A binder to this site on the Actinomycetota transcription elongation factor GreA has to meet two kinds of chemistry at once. Aromatic, aliphatic and proline side chains lie among charged and polar ones, so covering the nonpolar surface also means approaching groups that are costly to separate from water.

Target sequence: MPRHPRRAPIDGGVRSVSDTTTPQASYLTQDAFDRLKAELDHLSGEGRTEISRRIESAREEGDLRENGGYHAAKEEQGKMEARIRQLQQLLSTAIVGETPPDDGIVEPGMLVTVEMFGDKERFLLGSREITEEGLDVYSEKSPLGEAIMGKKSGEIATYTAPNGKEITVKILDAKPYTA

Starting sequence of the 71-residue minibinder: SREEEIEEEEEQIRQLKEMFNRVKDAIQRKMDDIENFDPNSEDFQEFLILKRLLRRAIMGRKRRLRRVRAQ

Modelled complex:
């Protein structure tokens, strides 16, 4: 008895799936979004076609287990498909170019100043994919980002570093980032 | 006093260096586990961020210590 696979449930661009835990949306500048979209379009189009051709060509030589070119092409395909999935997820959930409200609350798209280790640090709370000269960007999904999310100037957050050490962060300022 | 300020800064630098070295060792151990190493994982990236922040904090305190000693 044949079974039809379930189709993706949505074609309108809006996520309708109920989420029991809602991850933080990722902030992207317009420039970062455009660059990543171009990368996704390339990988999912020409990139897939080329890697499939390389795999097929290596297969036609008859010894898949002993063929170094085949194994290299398969490894490259795996890395490429992982990147495609990463980009699809990031771009589908991103807040692009929109300035958060100027209310002093830490959220994606804020330029945040904190005190850590007795010193001041300033960074944009957004995707690690953002690259701009003179701008430190820290992920909303990092332990640091999660700990400070929703805090206001003057508040203190703590989080546990991956080595078990508790880190204290004091919020000094949060302003909308303007590119 | 100036002498107390110097001693406090030296102790803070020592504690930060100890934490920096532990983070550096943790990074190296993750990299040495070749079969499981994922450079894009959130916890590895957090270690890299933490190492960077600790290095900056150490350098900043060293600059402050030099200024205090020069008074």

All structures here were computed, and every gain, loss or lack of change is likewise an estimate rather than a measurement.

In the starting design, most contacts came from the binder's second helix. Its L50, L53 and L54 gathered around target F117, joined by L16 and M19 from the first helix, while binder D43, E46 and F47 lay against target P162. Salt bridges linked binder E42 to target R128, binder R52 to target D136, and binder R56 to target E121 and D136. Each mutant was made from, and compared with, the best design up to that point, called the working design.

The A57R mutant merited a look, because the edit was predicted to impair binding severely. Binder A57, in the second helix, had only grazed target F117 and D119. With arginine there, the binder could not be placed reliably on the target, so no new contacts could be assigned. The position may have had too little room for a long side chain, despite the nearby acid. Alanine was retained.

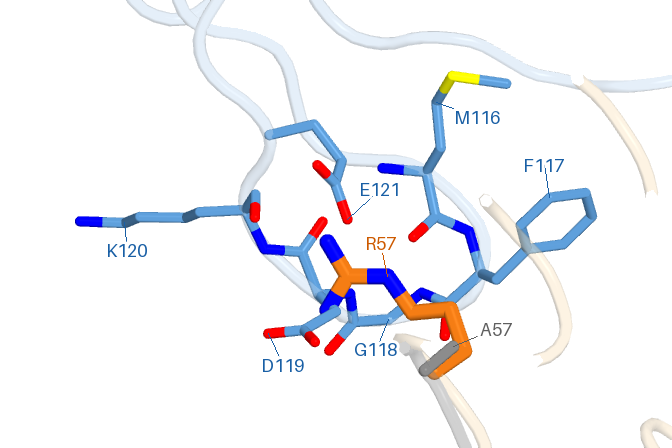
The A57R mutant laid onto the earlier design's pose, with the old side chain in gray, the new one in orange and target residues M116 through E121 in blue. Only one of the repeated predictions is pictured each time, with dashes for its possible hydrogen bonds; only those that persist from model to model count as bonds in the text.

In the G60R mutant, the binder's predicted hold on the target was stronger. Glycine, one turn beyond A57, had made no persistent contact, whereas arginine lay against target D119 and formed a salt bridge with it. This charge pair probably supplied the gain, although replacing glycine may also have steadied the helix. Elsewhere, binder M19 lost contact with target K165, binder L53 left target Y138, and binder R22 came close to the like charge of K165. G60R was carried forward.

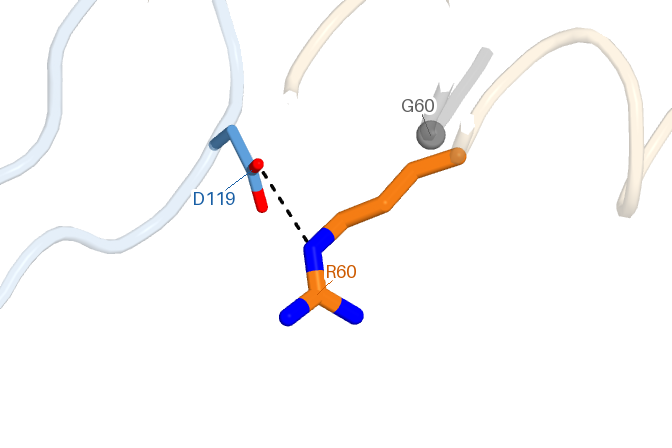
The G60R edit beside target D119.

For R22S, the computed verdict was beneficial. Serine removed the first-helix positive charge that had sat near target K165 and formed a hydrogen bond to target N163. Relief of repulsion and the new bond were both plausible causes, and together they apparently outweighed the loss of the salt bridge between binder R52 and target D136. R22S joined G60R in the working design.

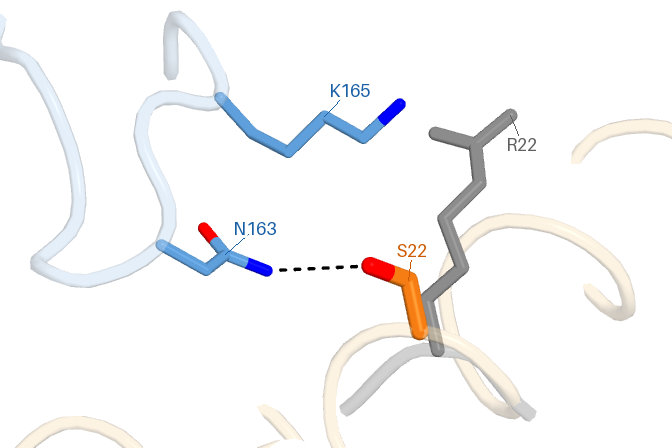
The R22S edit with target N163 and K165.

On evaluation, the L54W mutant was predicted to bind far more weakly than the working design. Leucine in the second helix had rested on target F117, but tryptophan found no lasting contact with the target. Binder F47 also left target N163, and binder R52 lost a hydrogen bond to target Y138, while binder V23 met target P162. These scattered shifts suggested that the bulky indole disturbed the seating of the helices. L54 was kept.

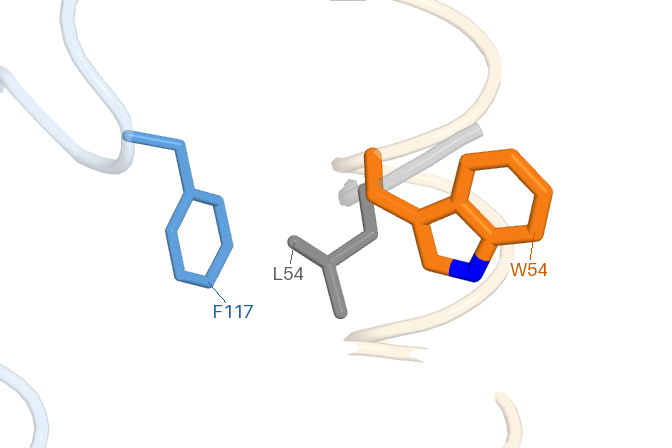
The L54W edit and target F117.

R56H deserved attention, because it impaired the modelled binding. Arginine had reached from the second helix to both E121 and D136 of the target, whereas histidine only brushed target D119. Binder R60 also lost a hydrogen bond to the backbone of target K120. Being shorter and mostly uncharged at neutral pH, histidine was presumably unable to serve this acidic patch, and arginine stayed.

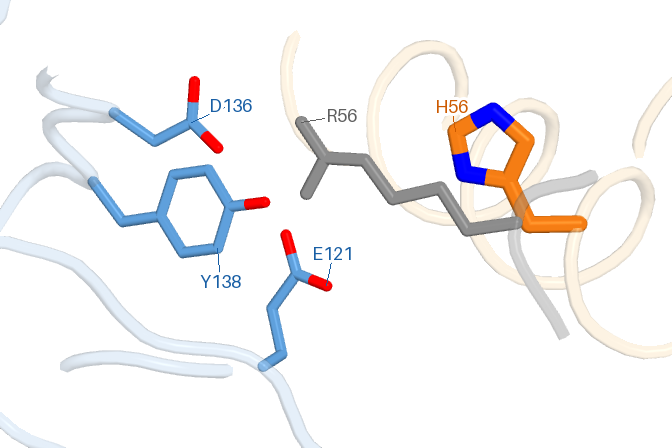
The R56H edit with target E121, D136 and Y138.

In the F47N mutant, the binder's hold was computed to be weaker. Phenylalanine in the second helix had covered target P162 and N163, and asparagine touched only P162. Binder D43 lost its own contact with that proline, binder M19 regained target K165, and binder R52 traded its hydrogen bond to target Y138 for a salt bridge with target D136. A small polar amide was probably a poorer cover for the proline ring and its loop. The edit was not adopted.

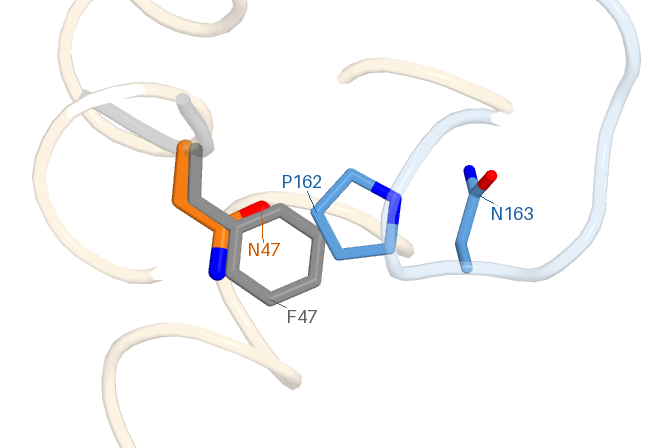
The F47N edit with target P162 and N163.

The prediction for F47L was favorable. Leucine preserved the contacts with both P162 and N163 of the target. In the binder's first helix, M19 and S22 gained packing against target K165, and A26 against target N163. However, M19 left target F117, and binder R60 lost its links to target E121 and the K120 backbone. Taken with the asparagine mutant, this suggested that the position suited a nonpolar side chain, and that one smaller than phenylalanine let the first helix settle against the target. F47L entered the working design.

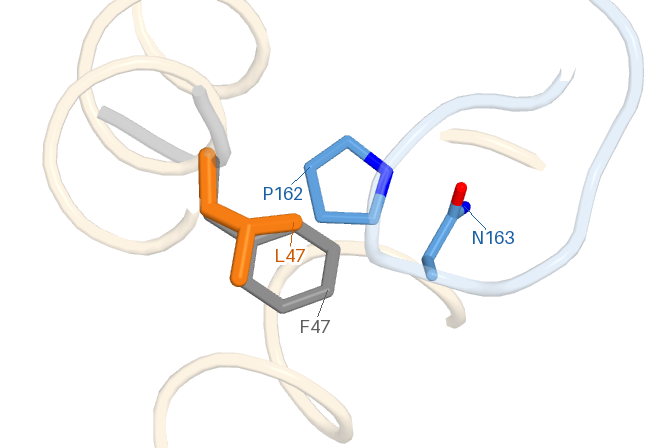
The F47L edit with target P162 and N163.

When Q12E was evaluated, the mutant was expected to bind about as strongly as the working design. Neither glutamine nor glutamate at this first-helix position engaged the target consistently, so the added negative charge apparently had little to attract or repel. Q12 remained.

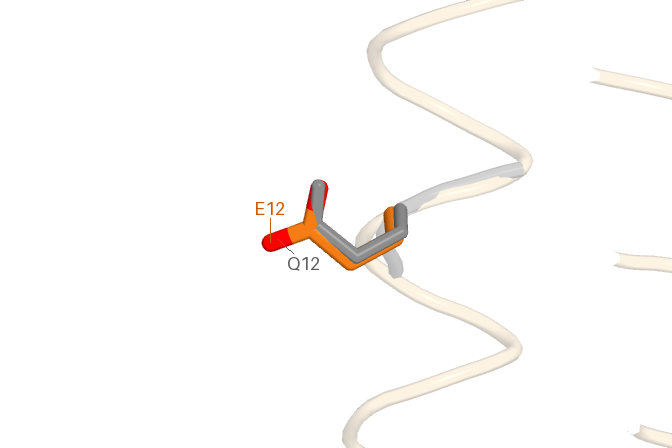
The Q12E edit, with no target residue near enough to be drawn.

A26V was worth examining, because it left predicted binding essentially unmoved. Valine in the first helix lay against target N163 as alanine had. Binder S22 lost its packing on target K165 and binder L47 its contact with N163, so the branched side chain may have fitted at its neighbors' expense. The working design kept alanine.

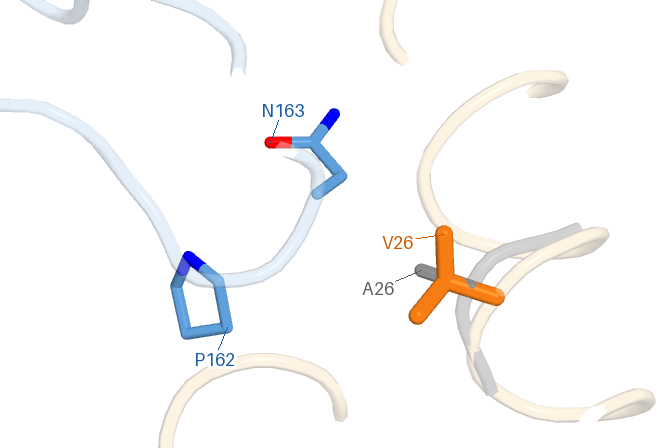
The A26V edit near target P162 and N163.

With L16H, the binder's modelled hold on the target was about the same. Histidine maintained the packing of this first-helix position against target F117 and added a hydrogen bond to that residue's backbone. The cost of withdrawing a polar ring from water may have cancelled the value of the bond. The edit was not carried forward.

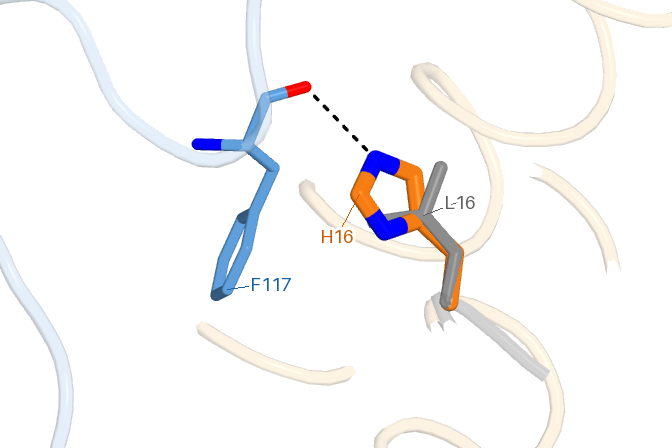
The L16H edit beside target F117.

For E46V, the computed verdict was detrimental. In the working design, this second-helix glutamate nestled among target P143, L144, Y159 and P162, with hydrogen bonds to Y159 and the backbone of L144. Valine touched only the two prolines and could form neither bond, which probably explained the decline. Binder L47 also lost target N163, and a new hydrogen bond from binder R56 to the backbone of target K120 did not make up the difference. E46 was retained.

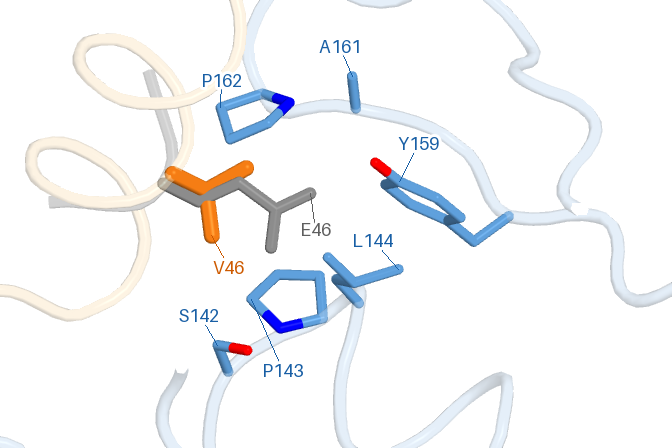
The E46V edit among target residues including P143, L144, Y159 and P162.

Evaluation of N40E gave a predicted binding strength close to that of the working design. This binder loop residue formed a hydrogen bond to target R128 through its backbone, both before and after the edit. Glutamate added no salt bridge to that arginine, and asparagine was left in place.

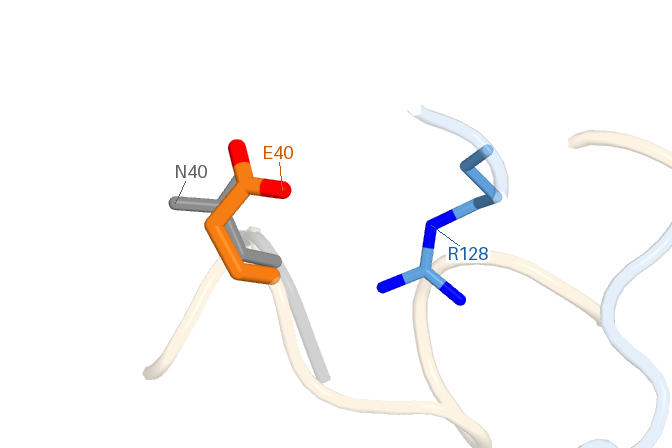
The N40E edit beside target R128.

E46W warranted a look, because it was predicted to impair binding. Tryptophan spread across target S142, P143, L144 and Y159, but lacked the glutamate's hydrogen bonds and its contact with target P162. The first helix also changed partners: binder M19 gained target F117, A161 and I167, while binder S22 lost target N163 and K165, and binder A26 lost N163. Since both a small and a large hydrophobic replacement fared worse, the site appeared to need the hydrogen-bond acceptors of the carboxylate. Glutamate was again kept.

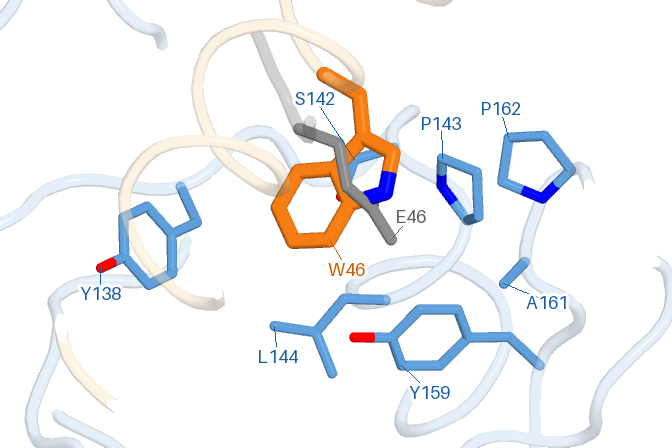
The E46W edit among target residues including S142, P143, L144, Y159 and P162.

In the N40D mutant, the predicted hold on the target was effectively unchanged. Aspartate preserved the hydrogen bond from the binder's loop backbone to target R128, just as glutamate had. A main-chain contact would account for the tolerance of both acids. N40 stayed in the working design.

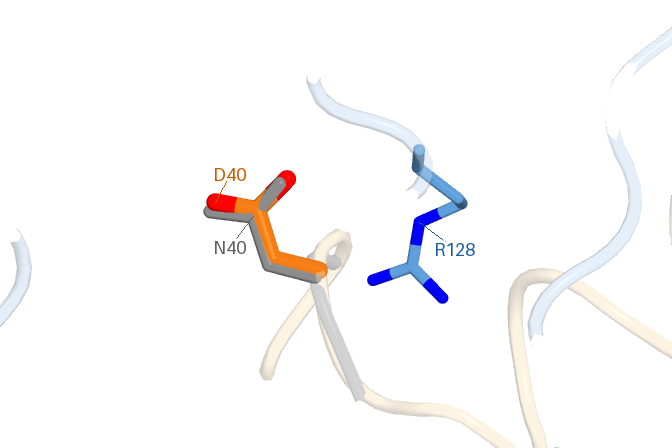
The N40D edit beside target R128.

D43M was computed to be inconsequential. Aspartate, early in the second helix, had leaned on target P162, and methionine extended that contact to target P143. Although a flexible nonpolar chain generally suits proline rings, the added contact brought no evident benefit, and the edit was set aside.

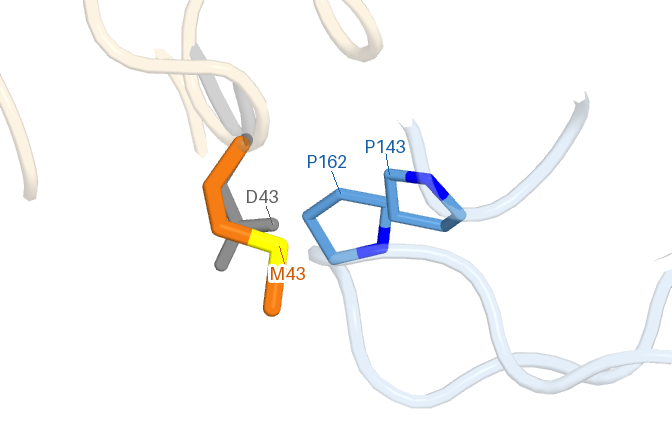
The D43M edit with target P143 and P162.

The L53I mutant, once evaluated, roughly matched the working design in predicted affinity. Like leucine, isoleucine at this second-helix position contacted target M116, F117 and E121. It also reached target Y138, and binder M19 returned to target F117. The two isomers seemed to fill this largely nonpolar patch comparably well, and leucine was retained.

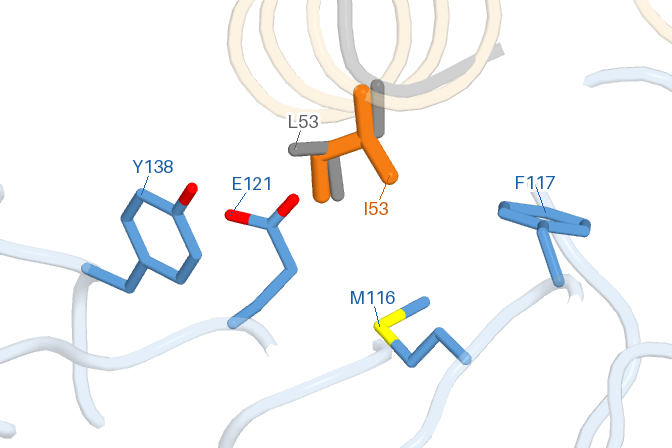
The L53I edit with target M116, F117, E121 and Y138.

D43N was of interest, because it made little difference to modelled binding. Asparagine rested on target P162 as aspartate had. Together with the methionine mutant, this implied that the negative charge at binder position 43 contributed little. The working design was not altered.

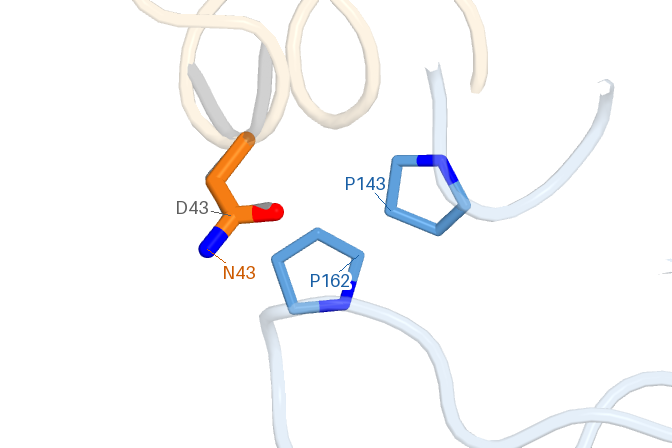
The D43N edit with target P143 and P162.

In the R52K mutant, the binder's computed hold stayed much as it was. Arginine in the second helix made only glancing contact with target D136 and Y138 in the working design, whereas lysine formed a salt bridge with D136. That pair had come and gone in earlier mutants without tracking their outcomes, so it was probably worth little. R52 was kept.

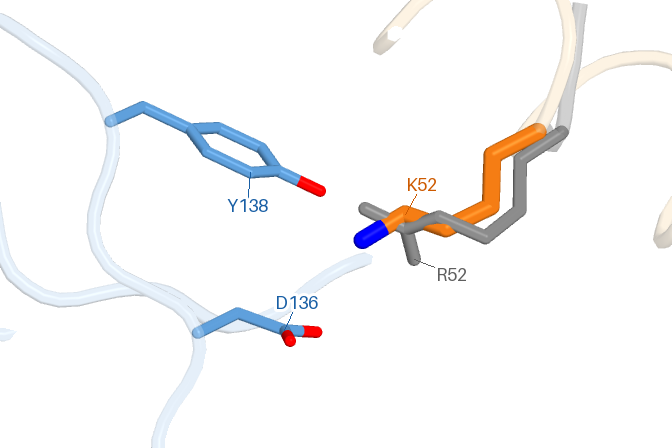
The R52K edit with target D136 and Y138.

The best design overall combined R22S, F47L and G60R. It was predicted to bind far better than the starting design, and its interface was modelled with confidence.

Final sequence: SREEEIEEEEEQIRQLKEMFNSVKDAIQRKMDDIENFDPNSEDFQELLILKRLLRRAIMRRKRRLRRVRAQ

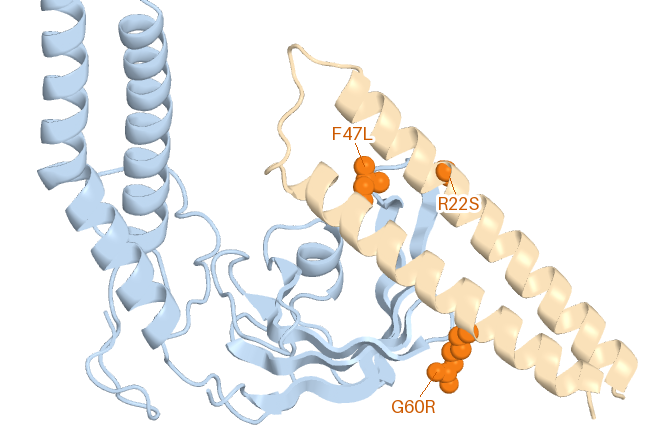
The whole final complex, with the target in pale blue, the binder in pale orange and the side chains that differ from the start (S22, L47 and R60) as orange spheres.

The predictions favored a binder whose second helix laid aliphatic side chains over the nonpolar part of the site, with L50, L53 and L54 around target F117 and L47 on target P162 and N163. Fit appeared to matter more than bulk: leucine was preferred to phenylalanine or asparagine at binder position 47 and strongly preferred to tryptophan at 54, while isoleucine served equally at 53.

Around that core, the predictions favored specific polar partners. These were glutamate at binder position 46 for target Y159 and the L144 backbone, arginines at 56 and 60 for target E121 and D119, respectively, and a small, neutral serine at 22 for target N163. Binder E42 paired with target R128, although, like L50, it was never varied. Binder positions 12, 16, 26, 40, 43 and 52 tolerated the replacements tried without benefit. The changes to avoid, by these predictions, were above all arginine in place of the small A57 and tryptophan at 54. Also disfavored were hydrophobic replacement of E46, a short polar residue at 47, histidine at 56, and a positive charge beside target K165.